Engineer: The target is a periplasmic heavy metal sensor from unclassified Chloroflexota, possibly a single domain of it: MAGLFGSKKDKRPIDVGLASLVGSDEATAIEFWKKRFELTAAVPNDIARVGALTPQMRELTRIDNLEERKRLTKARLIAFAKLAPEQRQLIAAARRKAFDVDRGVMETDQKLVDELLPTLDASIRSAYPQS

The starting nanobody, numbered sequentially along its chain, is: QVQLVESGGGLVQAGGSLRLSCAASGSDFAFDVMGWYRQAPGKQREVVATSFISGSTNYADSVKGRFTISRDNDKNTVDLQMNNLKPEDTADYYCRALDFAGLYTVYSYWGQGTQVTVSS

Computed backbone of the complex, before any changes:
Amino acid sequence: MAGLFGSKKDKRPIDVGLASLVGSDEATAIEFWKKRFELTAAVPNDIARVGALTPQMRELTRIDNLEERKRLTKARLIAFAKLAPEQRQLIAAARRKAFDVDRGVMETDQKLVDELLPTLDASIRSAYPQS
Amino acid sequence: QVQLVESGGGLVQAGGSLRLSCAASGSDFAFDVMGWYRQAPGKQREVVATSFISGSTNYADSVKGRFTISRDNDKNTVDLQMNNLKPEDTADYYCRALDFAGLYTVYSYWGQGTQVTVSS
């Protein structure tokens, strides 16, 4: 049941990763993904960046609630567009290689990206190359 | 250990105002996000307003223009000024803080809530 996290009996954080965003607004999800992408882009080499990115996509595709997965994926697409150009290049390169690491996850993610990207503002879409 | 304590709730007539306050103790760092959520009887908890460490803010459509969120990063406090209150604003109001600690770790904290009742 959404909204039960953070029980007063347990003051430690209950959720890690994407589960912690349950009930958050889109702006919070965007800030979360910006932080993740900035950290991923800061990883010092291409192989390690793929290793940092691929589990994040896997975590996202494991979300059973489709509306929640769409919400978080939309926020991710917006956050990517807000990155500095050099950061976008590093993330995009890692994403291309991630298909070689876990094709099933990346194809599942790509289907949702293809559905959502056309619904976003032109300024966001302009950050993505034509496929 | 981080604790969030809300205050300022109560009974108010429609059209009135209340100011909610939330203080975070047990942390000497500013959170990436602090915000206010509410839960009316029989409804799911919903976000009302958020304040980001950058200084930007966001509001639910139902409260835009009536509610103002403000935060003090040095004191780790977040306030919600609620003006022109309506009966549909009646709810338990919860403070939340988020720390985006790393790639795979986010710490999420909730207060215990403060009740706001708006009578007509």

Analyst: Every structure and every effect on binding here comes from computational prediction, not measurement.

Engineer: What do the mutations G102N and Y107L, both in the binder's CDR3, do?

Analyst: Predicted binding is essentially unchanged, so the starting design stays as the template. L107 gains packing against target P13, and T105 against target V16. Possibly offsetting this, V33 leaves target T28 and Y104 loses its hydrogen bond to the backbone of target A52.

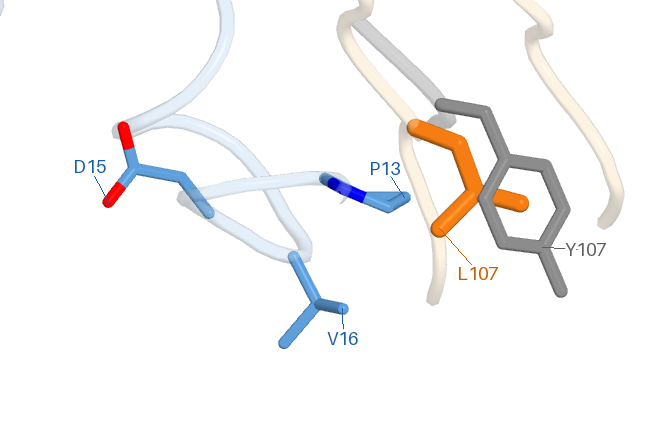
Y107L near target P13, D15 and V16, with the old side chain gray, the new one orange and target residues blue. Only one of the repeated predictions is pictured each time, with dashes for its possible hydrogen bonds; a bond that most other predictions lack is treated as absent in the text.

Engineer: How about T50Y in CDR2, with F100G and S108D in CDR3?

Analyst: Predicted binding is sharply reduced, and no reliable pose emerges. In the template, T50 hydrogen-bonds to target D25 and F100 lies against target E31, F32 and K35. Losing that ring or crowding D25 could each be costly.

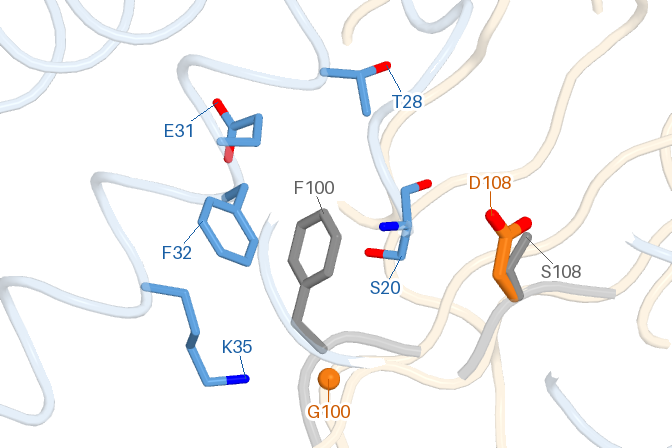
F100G and S108D laid onto the template's pose, with target S20, T28, E31, F32 and K35.

Engineer: And F52L in CDR2 with T105A in CDR3?

Analyst: Predicted binding is improved, and this becomes the template. F52 touched target A27, T28 and E31, whereas the smaller leucine keeps only E31. Position 105 remains peripheral. S108 gains contact with target D15, while N58 loses its hydrogen bond to target D25. These contacts don't readily explain the gain.

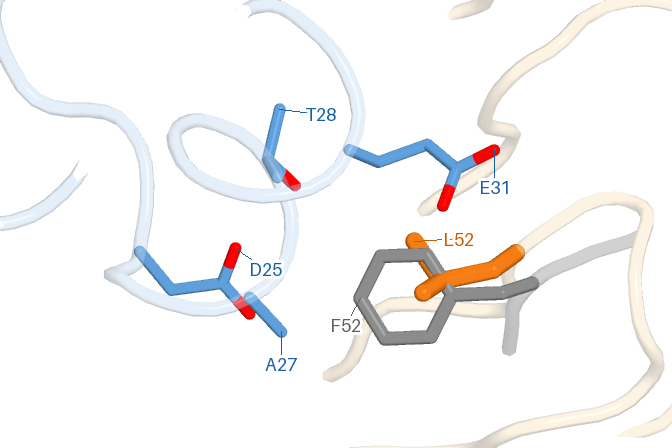
F52L beside target D25, A27, T28 and E31.

Engineer: What happens with V33S in CDR1 and F100Q?

Analyst: The pair greatly reduces predicted binding. The pose shifts, serine only grazes target T28, where valine rested, and glutamine gives up target E31 and the backbone hydrogen bond to K35. Both positions probably benefit from nonpolar bulk.

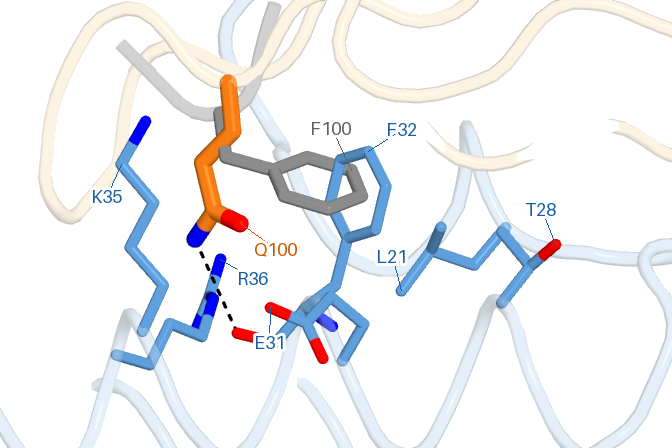
F100Q among target L21, T28, E31, F32, K35 and R36.

Engineer: What about L103N and S108A in CDR3?

Analyst: They improve predicted binding and are carried forward. N103 abandons leucine's contacts with target R36, L39 and T40, and A108 leaves target D15. The pose shifts, however, and Y104 takes over the packing and backbone hydrogen bond at target R36. That rearrangement may be the benefit, although it brings binder D32 near the like-charged target E31.

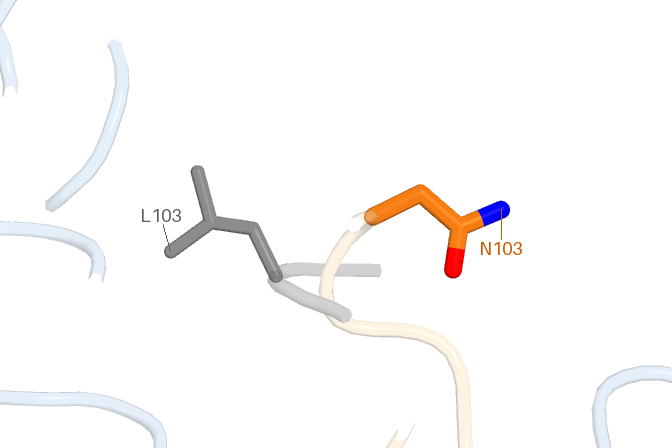
L103N, with the old binder laid onto the new pose and no target residue close enough to draw.

Engineer: How do L98R and Y104W fare, also in CDR3?

Analyst: Predicted binding is heavily reduced, with no trustworthy pose. Y104 had hydrogen-bonded to target R36 and T40 and nestled against R36, L39 and Q56. Tryptophan may not fit there, or arginine may be unwelcome where L98 brushed target T28.

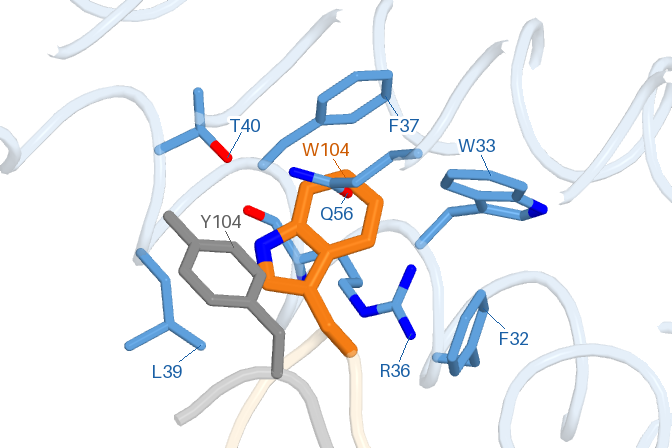
Y104W laid onto the template's pose, with target F32, W33, R36, F37, L39, T40 and Q56.

Engineer: Suppose we combine V33S, G102N and A108V?

Analyst: That gives a large reduction in predicted binding. N102 gains a hydrogen bond to target K35 and V108 stays marginal, but S33 again loosens contact with target T28. R96 trades its bond to the target's S20 backbone for one to S24, and packing on target K35 and V16 is lost. V33S is a suspect, though it never appears alone.

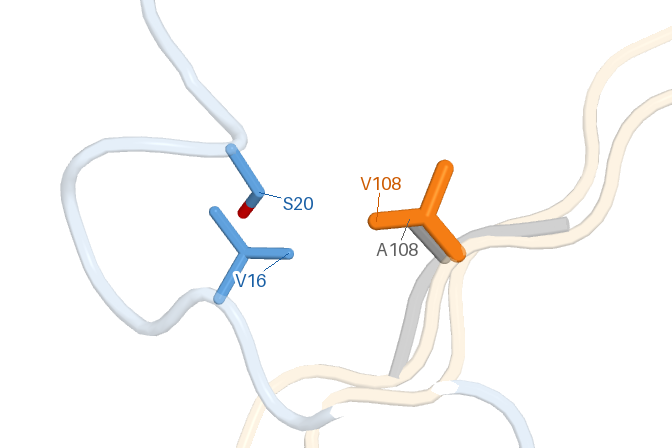
A108V near target V16 and S20.

Engineer: What of N58S in CDR2, with G102S and Y107G?

Analyst: Predicted binding is reduced. S58 hydrogen-bonds to target D25 instead of touching A27, and S102 hardly meets the target. Y107 had covered target P13, I14 and D15, which glycine cannot do. The backbone bonds from V106 to target D15 and from F100 to target K35 also disappear.

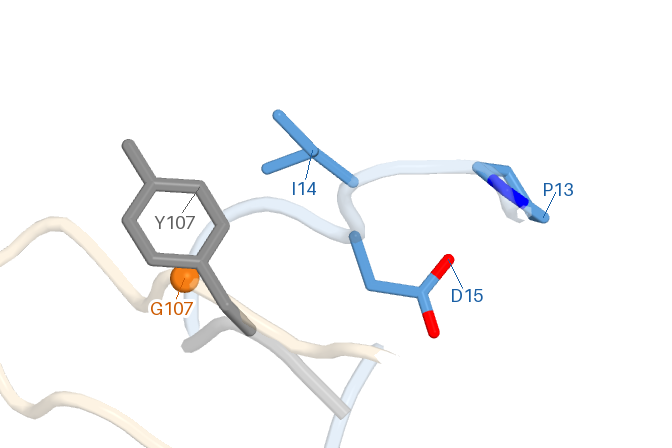
Y107G beside target P13, I14 and D15.

Engineer: And V106T with A108S?

Analyst: Together they reduce predicted binding. Threonine resembles valine in shape but is more polar. Here it keeps the bond to target D15 while losing the backbone pairing with V16 and the packing on V16 and F32. S108 makes only glancing contact, and F100 loses its bond to target K35.

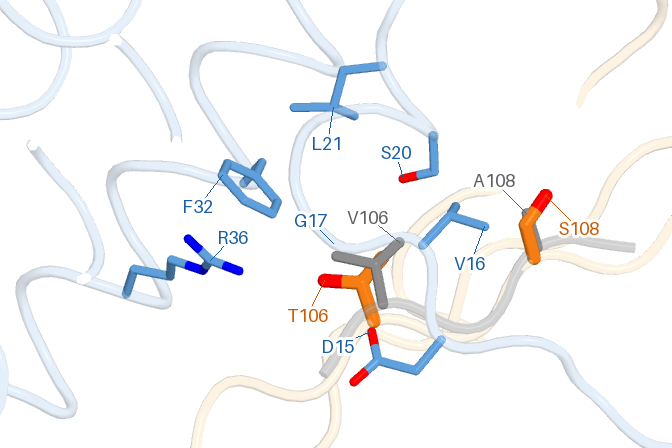
V106T and A108S with target D15, V16, G17, S20, L21, F32 and R36.

Engineer: What does D28S in CDR1 do alongside G102N and Y104P?

Analyst: Predicted binding is strongly reduced. Binder positions 28 and 102 contribute little contact before or after. Proline keeps the backbone bond to target R36 but none of tyrosine's other contacts, and the pose shifts, breaking bonds to target D15 and K35. Losing the tyrosine is the likeliest cause.

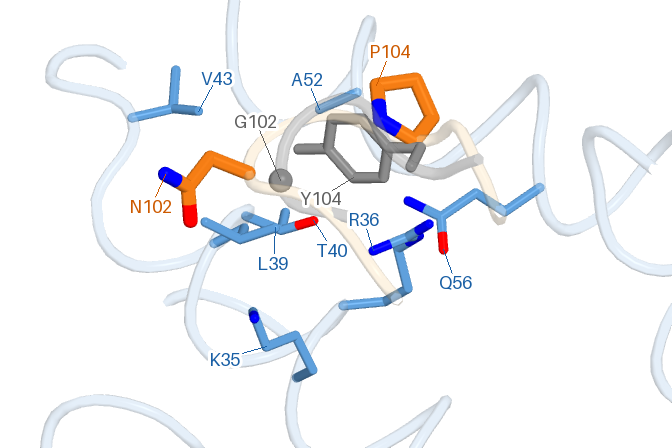
Y104P and G102N with target K35, R36, L39, T40, V43, A52 and Q56.

Engineer: How about D32G in CDR1 with G102E?

Analyst: Predicted binding is again much reduced. Removing D32 relieves the repulsion from target E31 but sacrifices the salt bridge to target K35. E102 only skims that lysine, and F100 loses its backbone bond to it. The salt bridge appears worth the nearby repulsion.

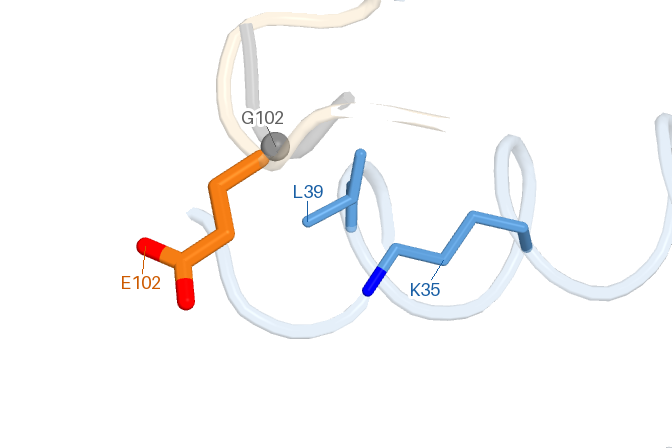
G102E near target K35 and L39.

Engineer: What do G102N and Y107L do on the current template?

Analyst: This time predicted binding is reduced. In round one, Y107 had no stable contact to lose. Now it lies along target P13, I14 and D15, and leucine barely reaches that loop. A105 and V106 also let go of target D15, while N102 adds nothing visible. The same mutations can evidently cost more in a different pose.

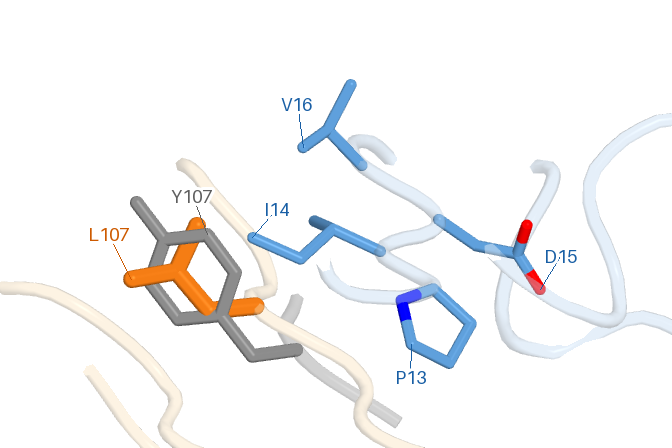
Y107L beside target P13, I14, D15 and V16.

Engineer: And R96K with F100W, both in CDR3?

Analyst: Predicted binding is severely reduced. Yet lysine still bonds to the backbone of target S20, tryptophan still touches target E31, F32 and K35, and binder D32 is no longer near target E31. The contacts don't explain this loss.

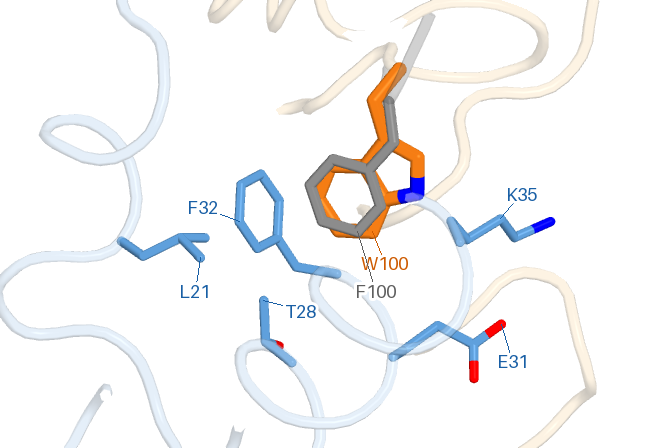
F100W among target L21, T28, E31, F32 and K35.

Engineer: What comes of L52P and G102I?

Analyst: Predicted binding is about unchanged, so the template stays. Proline touches target A27 as well as E31, isoleucine settles against target L39, and binder S54 gains hydrogen bonds to target E31 and K34. R96 loses its bond to target S20, perhaps cancelling those gains.

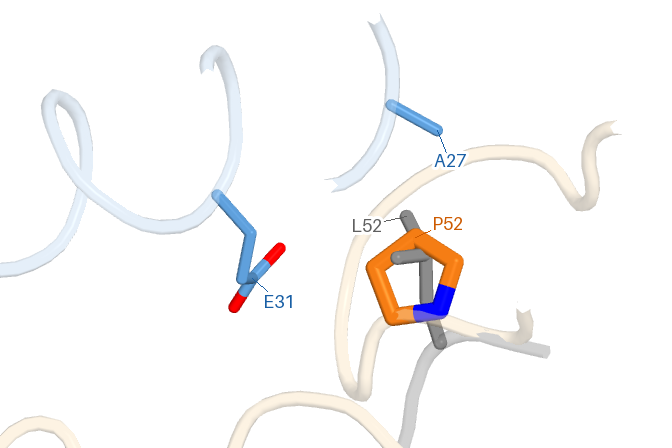
L52P beside target A27 and E31.

Engineer: How does the trio L52Y, R96V and A105L do?

Analyst: It reduces predicted binding drastically and leaves no dependable pose. Valine cannot replace arginine's hydrogen bond to target S20. Larger side chains might also crowd target E31, where L52 sat, and target D15, where A105 sat.

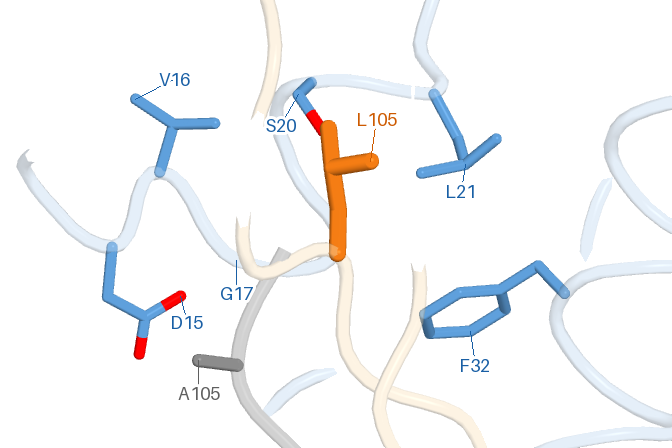
A105L laid onto the template's pose, with target D15, V16, G17, S20, L21 and F32.

Engineer: What about S54D in CDR2, with N103L and V106T?

Analyst: Predicted binding is improved, making this the template. Position 54 has no lasting contact either way. The restored L103 takes back target R36 and L39 from Y104. Unlike in round nine, T106 keeps the backbone pairing with target V16 and the packing on V16 and F32, along with the bond to D15. Threonine's effect seems to depend on its neighbours, and no single mutation can be credited.

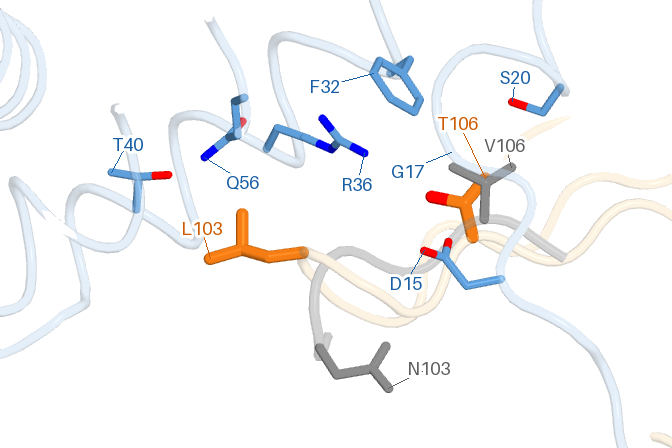
V106T and N103L with target D15, G17, S20, F32, R36, T40 and Q56.

Engineer: And L103Y with A105G?

Analyst: Predicted binding is markedly reduced, by a wide margin. Both new residues form backbone hydrogen bonds to target D15, but tyrosine loses leucine's packing on target R36 and L39, and T106 leaves target F32. The added bonds apparently don't compensate for the lost packing.

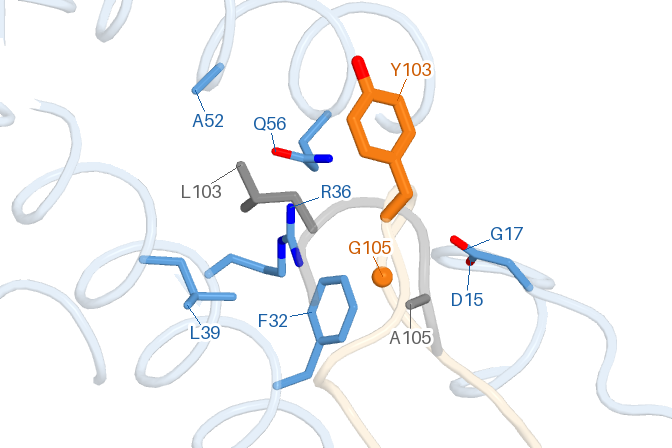
L103Y and A105G with target D15, G17, F32, R36, L39, A52 and Q56.

Engineer: Which design is best overall?

Analyst: The one from round sixteen, which differs from the start by F52L, S54D, T105A, V106T and S108A. Its predicted binding is greatly improved, and its modelled interface is confident: QVQLVESGGGLVQAGGSLRLSCAASGSDFAFDVMGWYRQAPGKQREVVATSLIDGSTNYADSVKGRFTISRDNDKNTVDLQMNNLKPEDTADYYCRALDFAGLYATYAYWGQGTQVTVSS

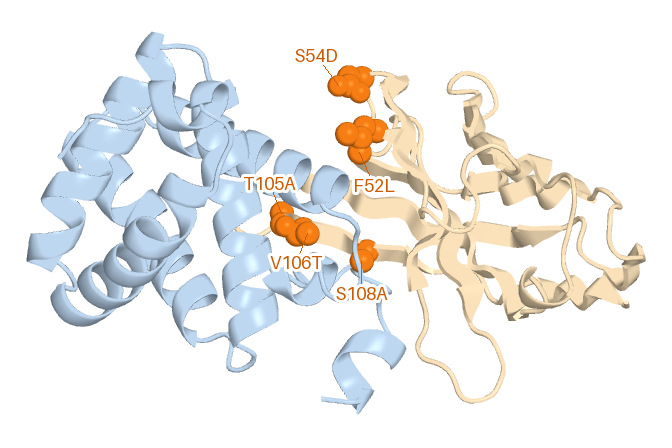
The final complex, with the target pale blue, the binder pale orange and side chains that differ from the start as orange spheres.

Engineer: So what does this target want from a binder?

Analyst: Along the target's helical face, the predictions favor binder F100 against E31, F32 and K35, an acidic residue at binder 32 to pair with K35, and nonpolar V33 on T28. Target R36 and L39 suit a side chain lying across them, either L103 or, in another pose, Y104. Binder R96 bonds to the target's S20 backbone, while V47 and T50 meet target D25. At the target's P13 to V16 loop, the favored arrangement is Y107 packing plus backbone hydrogen bonds from valine or threonine at 106.

Because mutations come in groups, the cautions are inferences. The predictions favor leaving D32, V33, R96, F100, Y104 and Y107 intact, keeping positions 52 and 105 modest in size, and avoiding trades of established packing for extra hydrogen bonds.